User: The target is a peptidoglycan-binding domain-containing protein from Streptomyces, and the binder is a 94-residue minibinder.

Target: MPTAPTADSVGSAQPGESQTVTGPVLRRGDKGPEVAELQQRLRQLSFYTHDITGNFNIQVENSVRSYQSARGISAEPGVYDAATRRSLESETSETSEPD

Starting binder: LSERDVRRIVREVRRLVRAGSPRVAELVARHLRRNLRGSFAEQMAAISRTLDALDDLEKEAEAEGDAELARRVDQSAEAVFAVLDEVKRALANN

A model of the two together, with the target as the first chain:
């Protein structure tokens, strides 16, 4: 479990306040709250423009591929691995706000 | 590639799956390649619109319980991602 930091300050926090990167590798077909969090973070950067569904569908894969390309991340295209997660979490904030 | 063209692709996918065609993904990719034009940004937008439409179709197929259509749409998306990779490689080599 990551340290229980001032998590509710994520919107004001420096990027370096991100929790230790933990979580499963996500890919097309996966479902759950980790996918919803991925969708929310990608939407913060305008890489994902659809509903937060918690389903790693075609659009989530396209958004991950685009993000990886834009950031020069050396990872399997379309797969949300630890390196991609570390990068994305470093520049986005945890949020539950709907679009 | 216009929104009208993308809607046409979606209709063709549904029709071809219902007809039992084994080559739906191949035909989607061929149509996309034939119709990609313009700058890199324009081509990326066209591919993204196609993927949006396939995603919508997959959601509809799942809601209708049409597992075969959903599977064929997923295969078509894989073919469209292959086209995306081709476009990105072409840009990187220029």
């Amino acid at each position: 479990m990551p340290t229980a930091p001032t998590a509710d300050s994520v919107g004001s926090a420096q990027p370096g306040e991100s929790q230790t990167v933990t979580g499963p590798v996500l890919r097309r077909g996966d479902k759950g709250p980790e996918v919803a969090e991925l969708q929310q973070r990608l939407r913060q950067l305008s890489f994902y423009t659809h509903d937060i569904t918690g389903n790693f569908n075609i659009q989530v894969e396209n958004s991950v591929r685009s993000y990886q390309s834009a950031r020069g991340i050396s990872a399997e295209p379309g797969v949300y691995d630890a390196a991609t997660r570390r990068s994305l979490e470093s520049e986005t904030s945890e949020t539950s706000e709907p679009d | 590639l216009s929104e009208r063209d993308v809607r046409r692709i979606v209709r063709e996918v549904r029709r071809l799956v219902r007809a039992g065609s084994p080559r739906v993904a191949e035909l989607v990719a061929r149509h996309l390649r034939r119709n990609l034009r313009g700058s890199f940004a324009e081509q990326m937008a066209a591919i993204s619109r196609t993927l949006d439409a396939l995603d919508d179709l997959e959601k509809e197929a799942e809601a209708e319980g049409d597992a075969e259509l959903a599977r064929r749409v997923d295969q078509s998306a894989e073919a469209v991602f292959a086209v995306l990779d081709e476009v990105k490689r072409a840009l990187a080599n220029n």

Where do they meet?

Reply: Binder helices 3 and 4 face a target helix bearing Ile58, Gln59, Glu61, Asn62, Arg65 and Ser66, along with nearby loop residues including Arg28, His50 and Asn57. Every structure and outcome here is predicted, and none is measured. Each candidate is compared with the reference, the best binder so far.

User: What happens to binding if we go with Asp55 to Tyr and Asp74 to Gln?

Reply: Predicted binding gets much weaker. Asp55 hydrogen-bonds to target Asn57, and Asp74 forms a salt bridge with target Arg28. With both carboxylates gone, the candidate cannot be placed reliably, so the starting binder remains the reference.

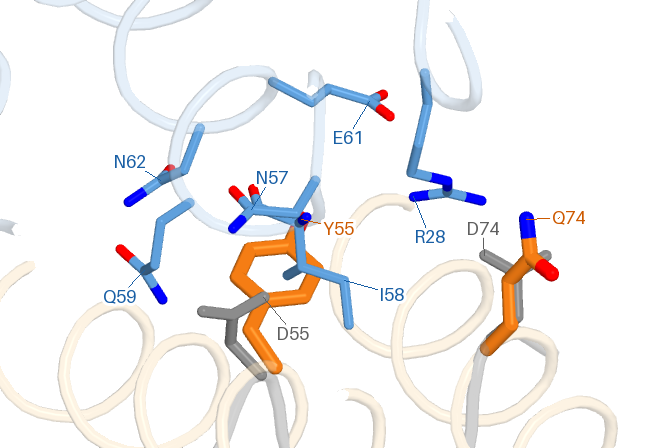
Asp55 to Tyr and Asp74 to Gln on the reference pose, with old side chains gray, new ones orange, and target residues, including Arg28 and Asn57, blue. Here and below, any dashes link polar atoms that lie close in one sampled model; a bond that most other predictions lack is treated as absent in the text.

User: What is the expected affinity change for Lys59 to Leu with Glu78 to Trp?

Reply: A large decrease is expected. Lys59 only grazes target Asn57, but Glu78 pairs with target Arg28. Bulky, neutral tryptophan cannot supply that salt bridge, which may be why no convincing complex emerges.

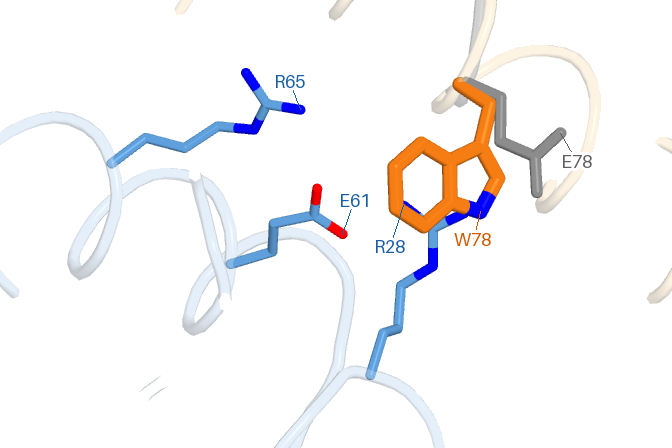
Glu78 to Trp on the reference pose, near target Arg28, Glu61 and Arg65.

User: Is Asp55 to Ala with Glu58 to Met favourable or unfavourable?

Reply: Strongly unfavourable, as modelled. Alanine cannot keep Asp55's hydrogen bond and offers less surface to target Asn57, Ile58 and Gln59. Binder Glu58 hardly reaches target Ile58, and the candidate's placement is too uncertain to say what methionine does.

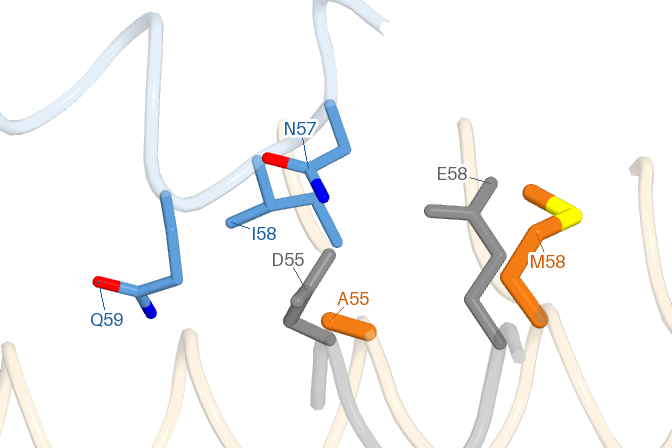
Asp55 to Ala and Glu58 to Met on the reference pose, beside target Asn57, Ile58 and Gln59.

User: How do Leu51 to His and Leu54 to Asn affect recognition of the target?

Reply: Predicted recognition suffers badly. Leu51 rests against target Ile58 and Asn62, while Leu54 skims that same isoleucine. Polar replacements probably cover this hydrophobic spot poorly, and no dependable arrangement appears.

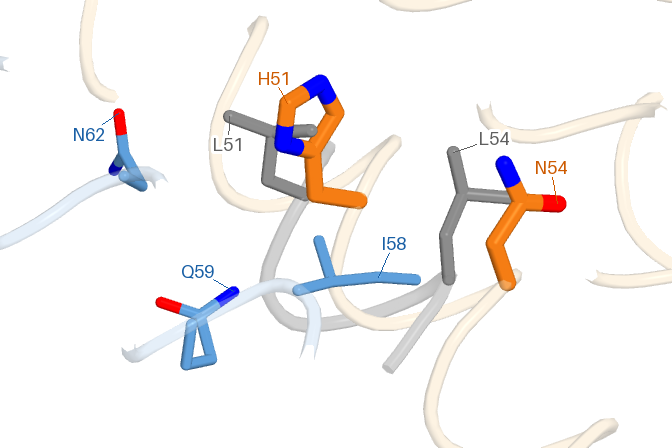
Leu51 to His and Leu54 to Asn on the reference pose, with target Ile58, Gln59 and Asn62.

User: If the reference acquires Asp52 to Ile and Lys59 to Arg, which way does binding move?

Reply: Sharply downward, in the prediction. Asp52 lies against target His50 and hydrogen-bonds to target Gln59, a bond isoleucine's side chain cannot make. Arginine preserves the charge at binder position 59 and seems milder, but the new contacts are unresolved.

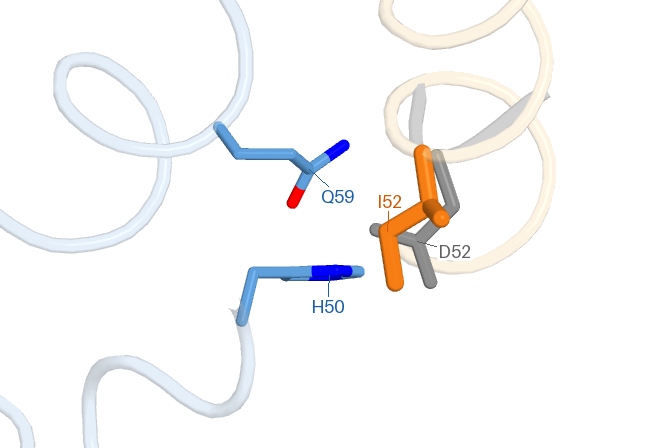
Asp52 to Ile on the reference pose, beside target His50 and Gln59.

User: What happens with Asp52 to Tyr and Ala77 to Tyr?

Reply: Computed binding gets far weaker. Asp52 again gives up its carboxylate, and little Ala77, which sits against target Ile58, becomes a large ring. Crowding is plausible, though there is no trustworthy complex to confirm it.

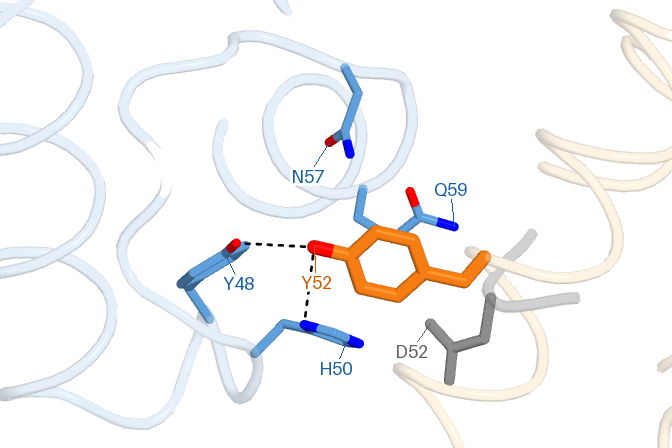
Asp52 to Tyr, with target Tyr48, His50, Asn57 and Gln59.

User: What affinity change is expected for Ala25 to Gly with Glu68 to Gly?

Reply: A predicted increase. These positions, in helices 2 and 4, make no lasting target contact before or after. Elsewhere, binder Ser48 loses its hydrogen bond to target Asn62, and binder Asp55 stops leaning on target Ile58. The contacts do not explain the gain. Both glycines carry forward into the new reference.

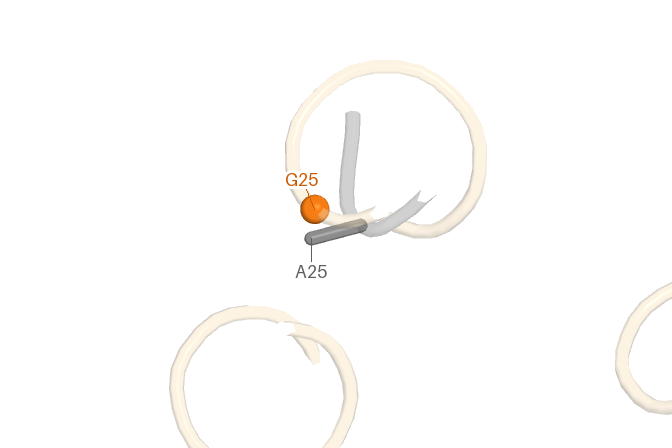
Ala25 to Gly, with the old binder laid onto the new pose and no target residue nearby.

User: Is Met44 to Ile with Val73 to Ile favourable or unfavourable?

Reply: Very unfavourable for predicted binding. Met44 has no regular partner on the target, and Val73 only brushes target Ile58. Such sparse contacts do not account for the candidate's lack of a clear binding position.

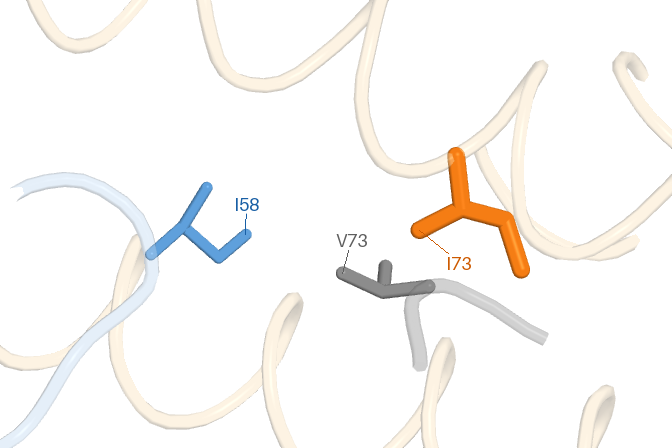
Val73 to Ile, beside target Ile58.

User: Help me understand how Phe81 to Lys and Leu84 to His affect recognition.

Reply: Modelled recognition suffers greatly. Phe81 lies across target Glu61, Asn62 and Arg65, with Leu84 just reaching that asparagine. The candidate has no reliable placement, perhaps because flexible, charged lysine cannot replace a broad aromatic face.

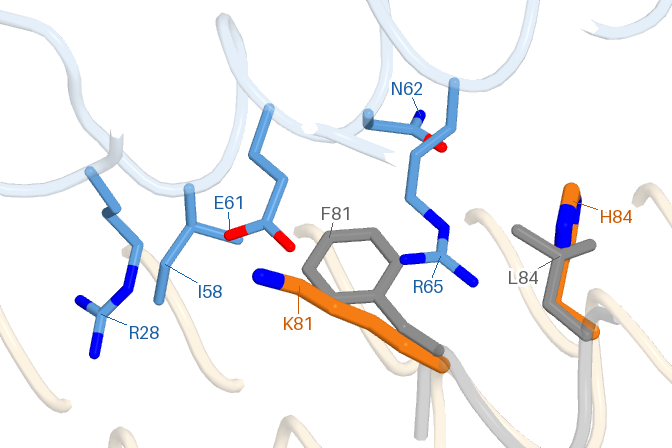
Phe81 to Lys and Leu84 to His on the reference pose, facing target Glu61, Asn62 and Arg65.

User: Suppose the reference acquires Leu27 to Glu and Ala82 to Pro. Where does binding move?

Reply: Strongly upward, by prediction. Neither position holds a target contact in either form, but binder Ser48 gains hydrogen bonds to target Gln59, and binder Leu51 now nestles against that glutamine. Proline may adjust helix 4 and so the overall fit, although this pair cannot separate the edits. This candidate becomes the reference.

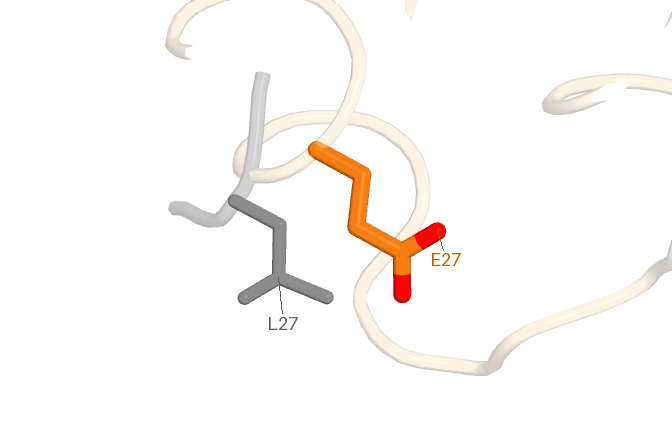
Leu27 to Glu, with no target residue close enough to draw.

User: What happens to binding with Leu54 to Ala and Asp85 to Gly?

Reply: It is predicted to weaken severely. Leu54 lightly contacts target Ile58, as Asp85 does target Arg65, and the new geometry is uncertain. Alanine might leave a gap in the binder's packing, while glycine might loosen helix 4.

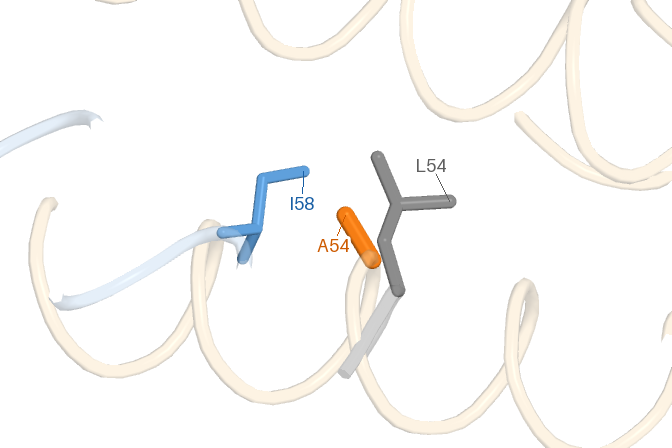
Leu54 to Ala, beside target Ile58.

User: What is the expected affinity change for Phe81 to Trp with Lys88 to Tyr?

Reply: A steep computed decrease. Tryptophan is aromatic but may be too large for Phe81's place on the target helix. Tyrosine removes the amine through which Lys88 can hydrogen-bond to target Ser66. Neither new ring can be located with confidence.

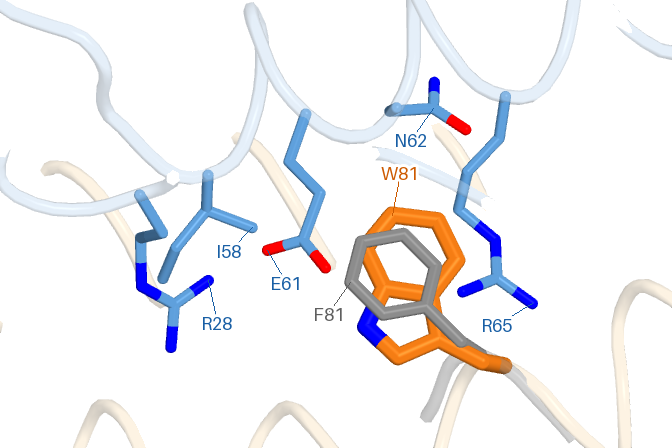
Phe81 to Trp on the reference pose, near target Glu61, Asn62 and Arg65.

User: State whether Leu51 to Asn with Asp85 to Glu is favourable or unfavourable.

Reply: Highly unfavourable, the predictions say. Leu51 covers target Ile58, Gln59 and Asn62, whereas asparagine keeps only the isoleucine. Binder Asp55 also loses its bond to the backbone of target Gln59, and binder Phe81 leaves target Glu61. Binder Glu85 gains a hydrogen bond to target Ser66, and binder Glu58 a salt bridge to target Arg28, but these apparently cannot compensate.

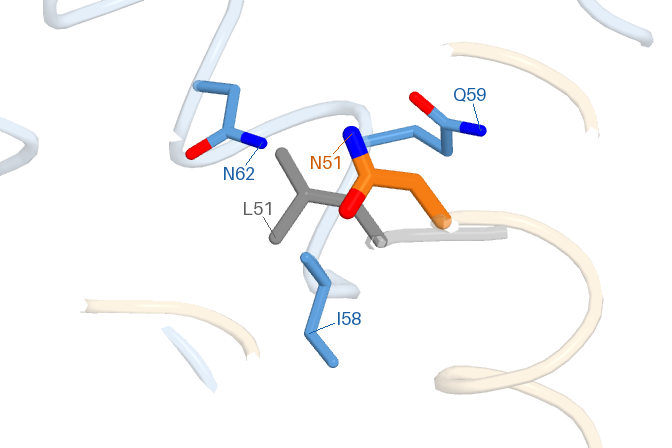
Leu51 to Asn, with target Ile58, Gln59 and Asn62.

User: What do Asp55 to Asn and Lys88 to Leu mean for recognition?

Reply: Recognition is expected to suffer heavily. In the reference, Asp55 hydrogen-bonds to target Asn57 and the backbone of target Ile58 and Gln59. Backbone NH groups at a helix's start suit a carboxylate, so neutral asparagine may serve poorly. Leucine also cannot bond to target Ser66, and no well-defined complex results.

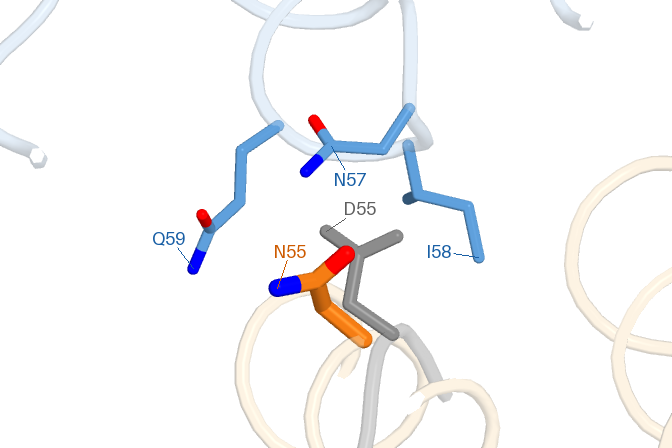
Asp55 to Asn, beside target Asn57, Ile58 and Gln59.

User: If the reference takes on Leu54 to Phe and Phe81 to Met, which way does binding go?

Reply: Far downward, as computed. Both new side chains press on target Ile58, methionine retains Phe81's partners, and binder Lys88 gains a hydrogen bond to target Asn62. However, binder Asp55 loses its bonds to the backbone of target Ile58 and Gln59. The added packing may come at the cost of that polar fit.

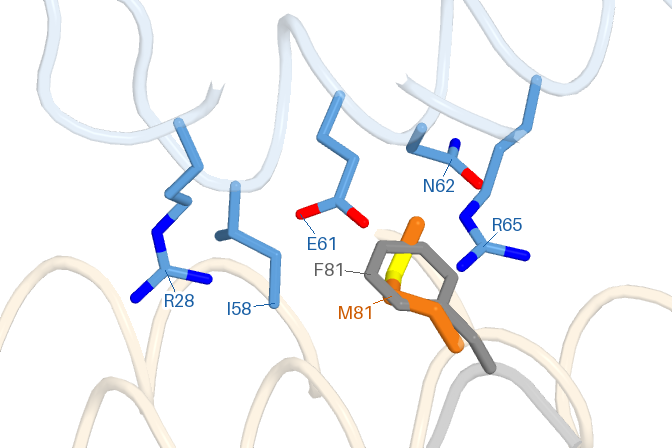
Phe81 to Met, with target Ile58, Glu61, Asn62 and Arg65.

User: What happens if we go with Glu27 to Leu and Glu64 to Arg?

Reply: Predicted binding improves. Neither position engages the target steadily before or after, but binder Glu62 gains a salt bridge with target Lys31, possibly helped by the nearby charge reversal in helix 3. Both edits are kept. Since Leu27 returns, the earlier gain may owe more to Pro82 than to Glu27.

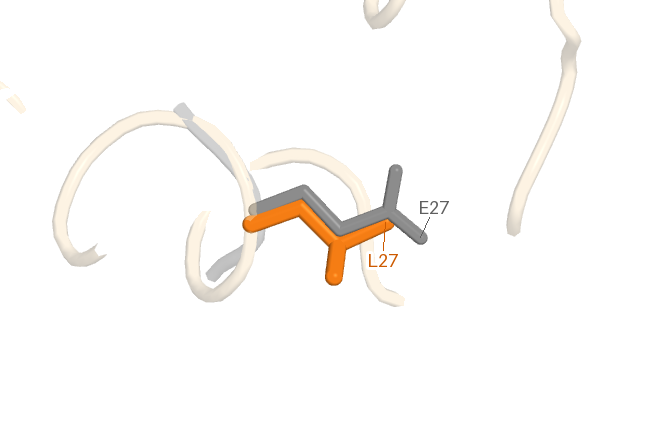
Glu27 to Leu, with no target residue within drawing range.

User: Which design ranks highest overall?

Reply: That last candidate, predicted to bind far better than the start. It carries Ala25 to Gly, Glu64 to Arg, Glu68 to Gly and Ala82 to Pro, and its interface is modelled with confidence.

Final binder: LSERDVRRIVREVRRLVRAGSPRVGELVARHLRRNLRGSFAEQMAAISRTLDALDDLEKEAEARGDAGLARRVDQSAEAVFPVLDEVKRALANN

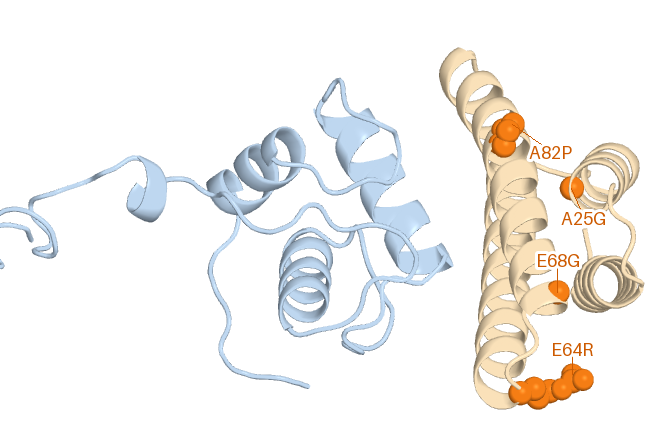
The final complex, with the target pale blue, the binder pale orange, and side chains that differ from the start as orange spheres.

User: What does this target want from a binder?

Reply: The predictions favour a nonpolar centre ringed by polar bonds. Binder Leu51 and small Ala77 cover target Ile58, while binder Phe81 spans target Glu61, Asn62 and Arg65. Binder Asp55 offers a carboxylate to target Asn57 and the adjoining backbone. Binder Asp52 and Ser48 hydrogen-bond to target Gln59, the aspartate also to target His50, and binder Lys88 reaches target Ser66. The binder's acidic Glu62, Asp74 and Glu78 pair with target Lys31, Arg28 and Arg65 respectively, although Glu78 also sits near the like charge of target Glu61.

Because the edits come in pairs, individual lessons are inferences. Still, the predictions argue against polar replacements for Leu51, removing the acids at binder positions 52 and 55, or substituting Leu54 or Phe81. They favour preserving this face and varying positions outside it, where all the gains arise.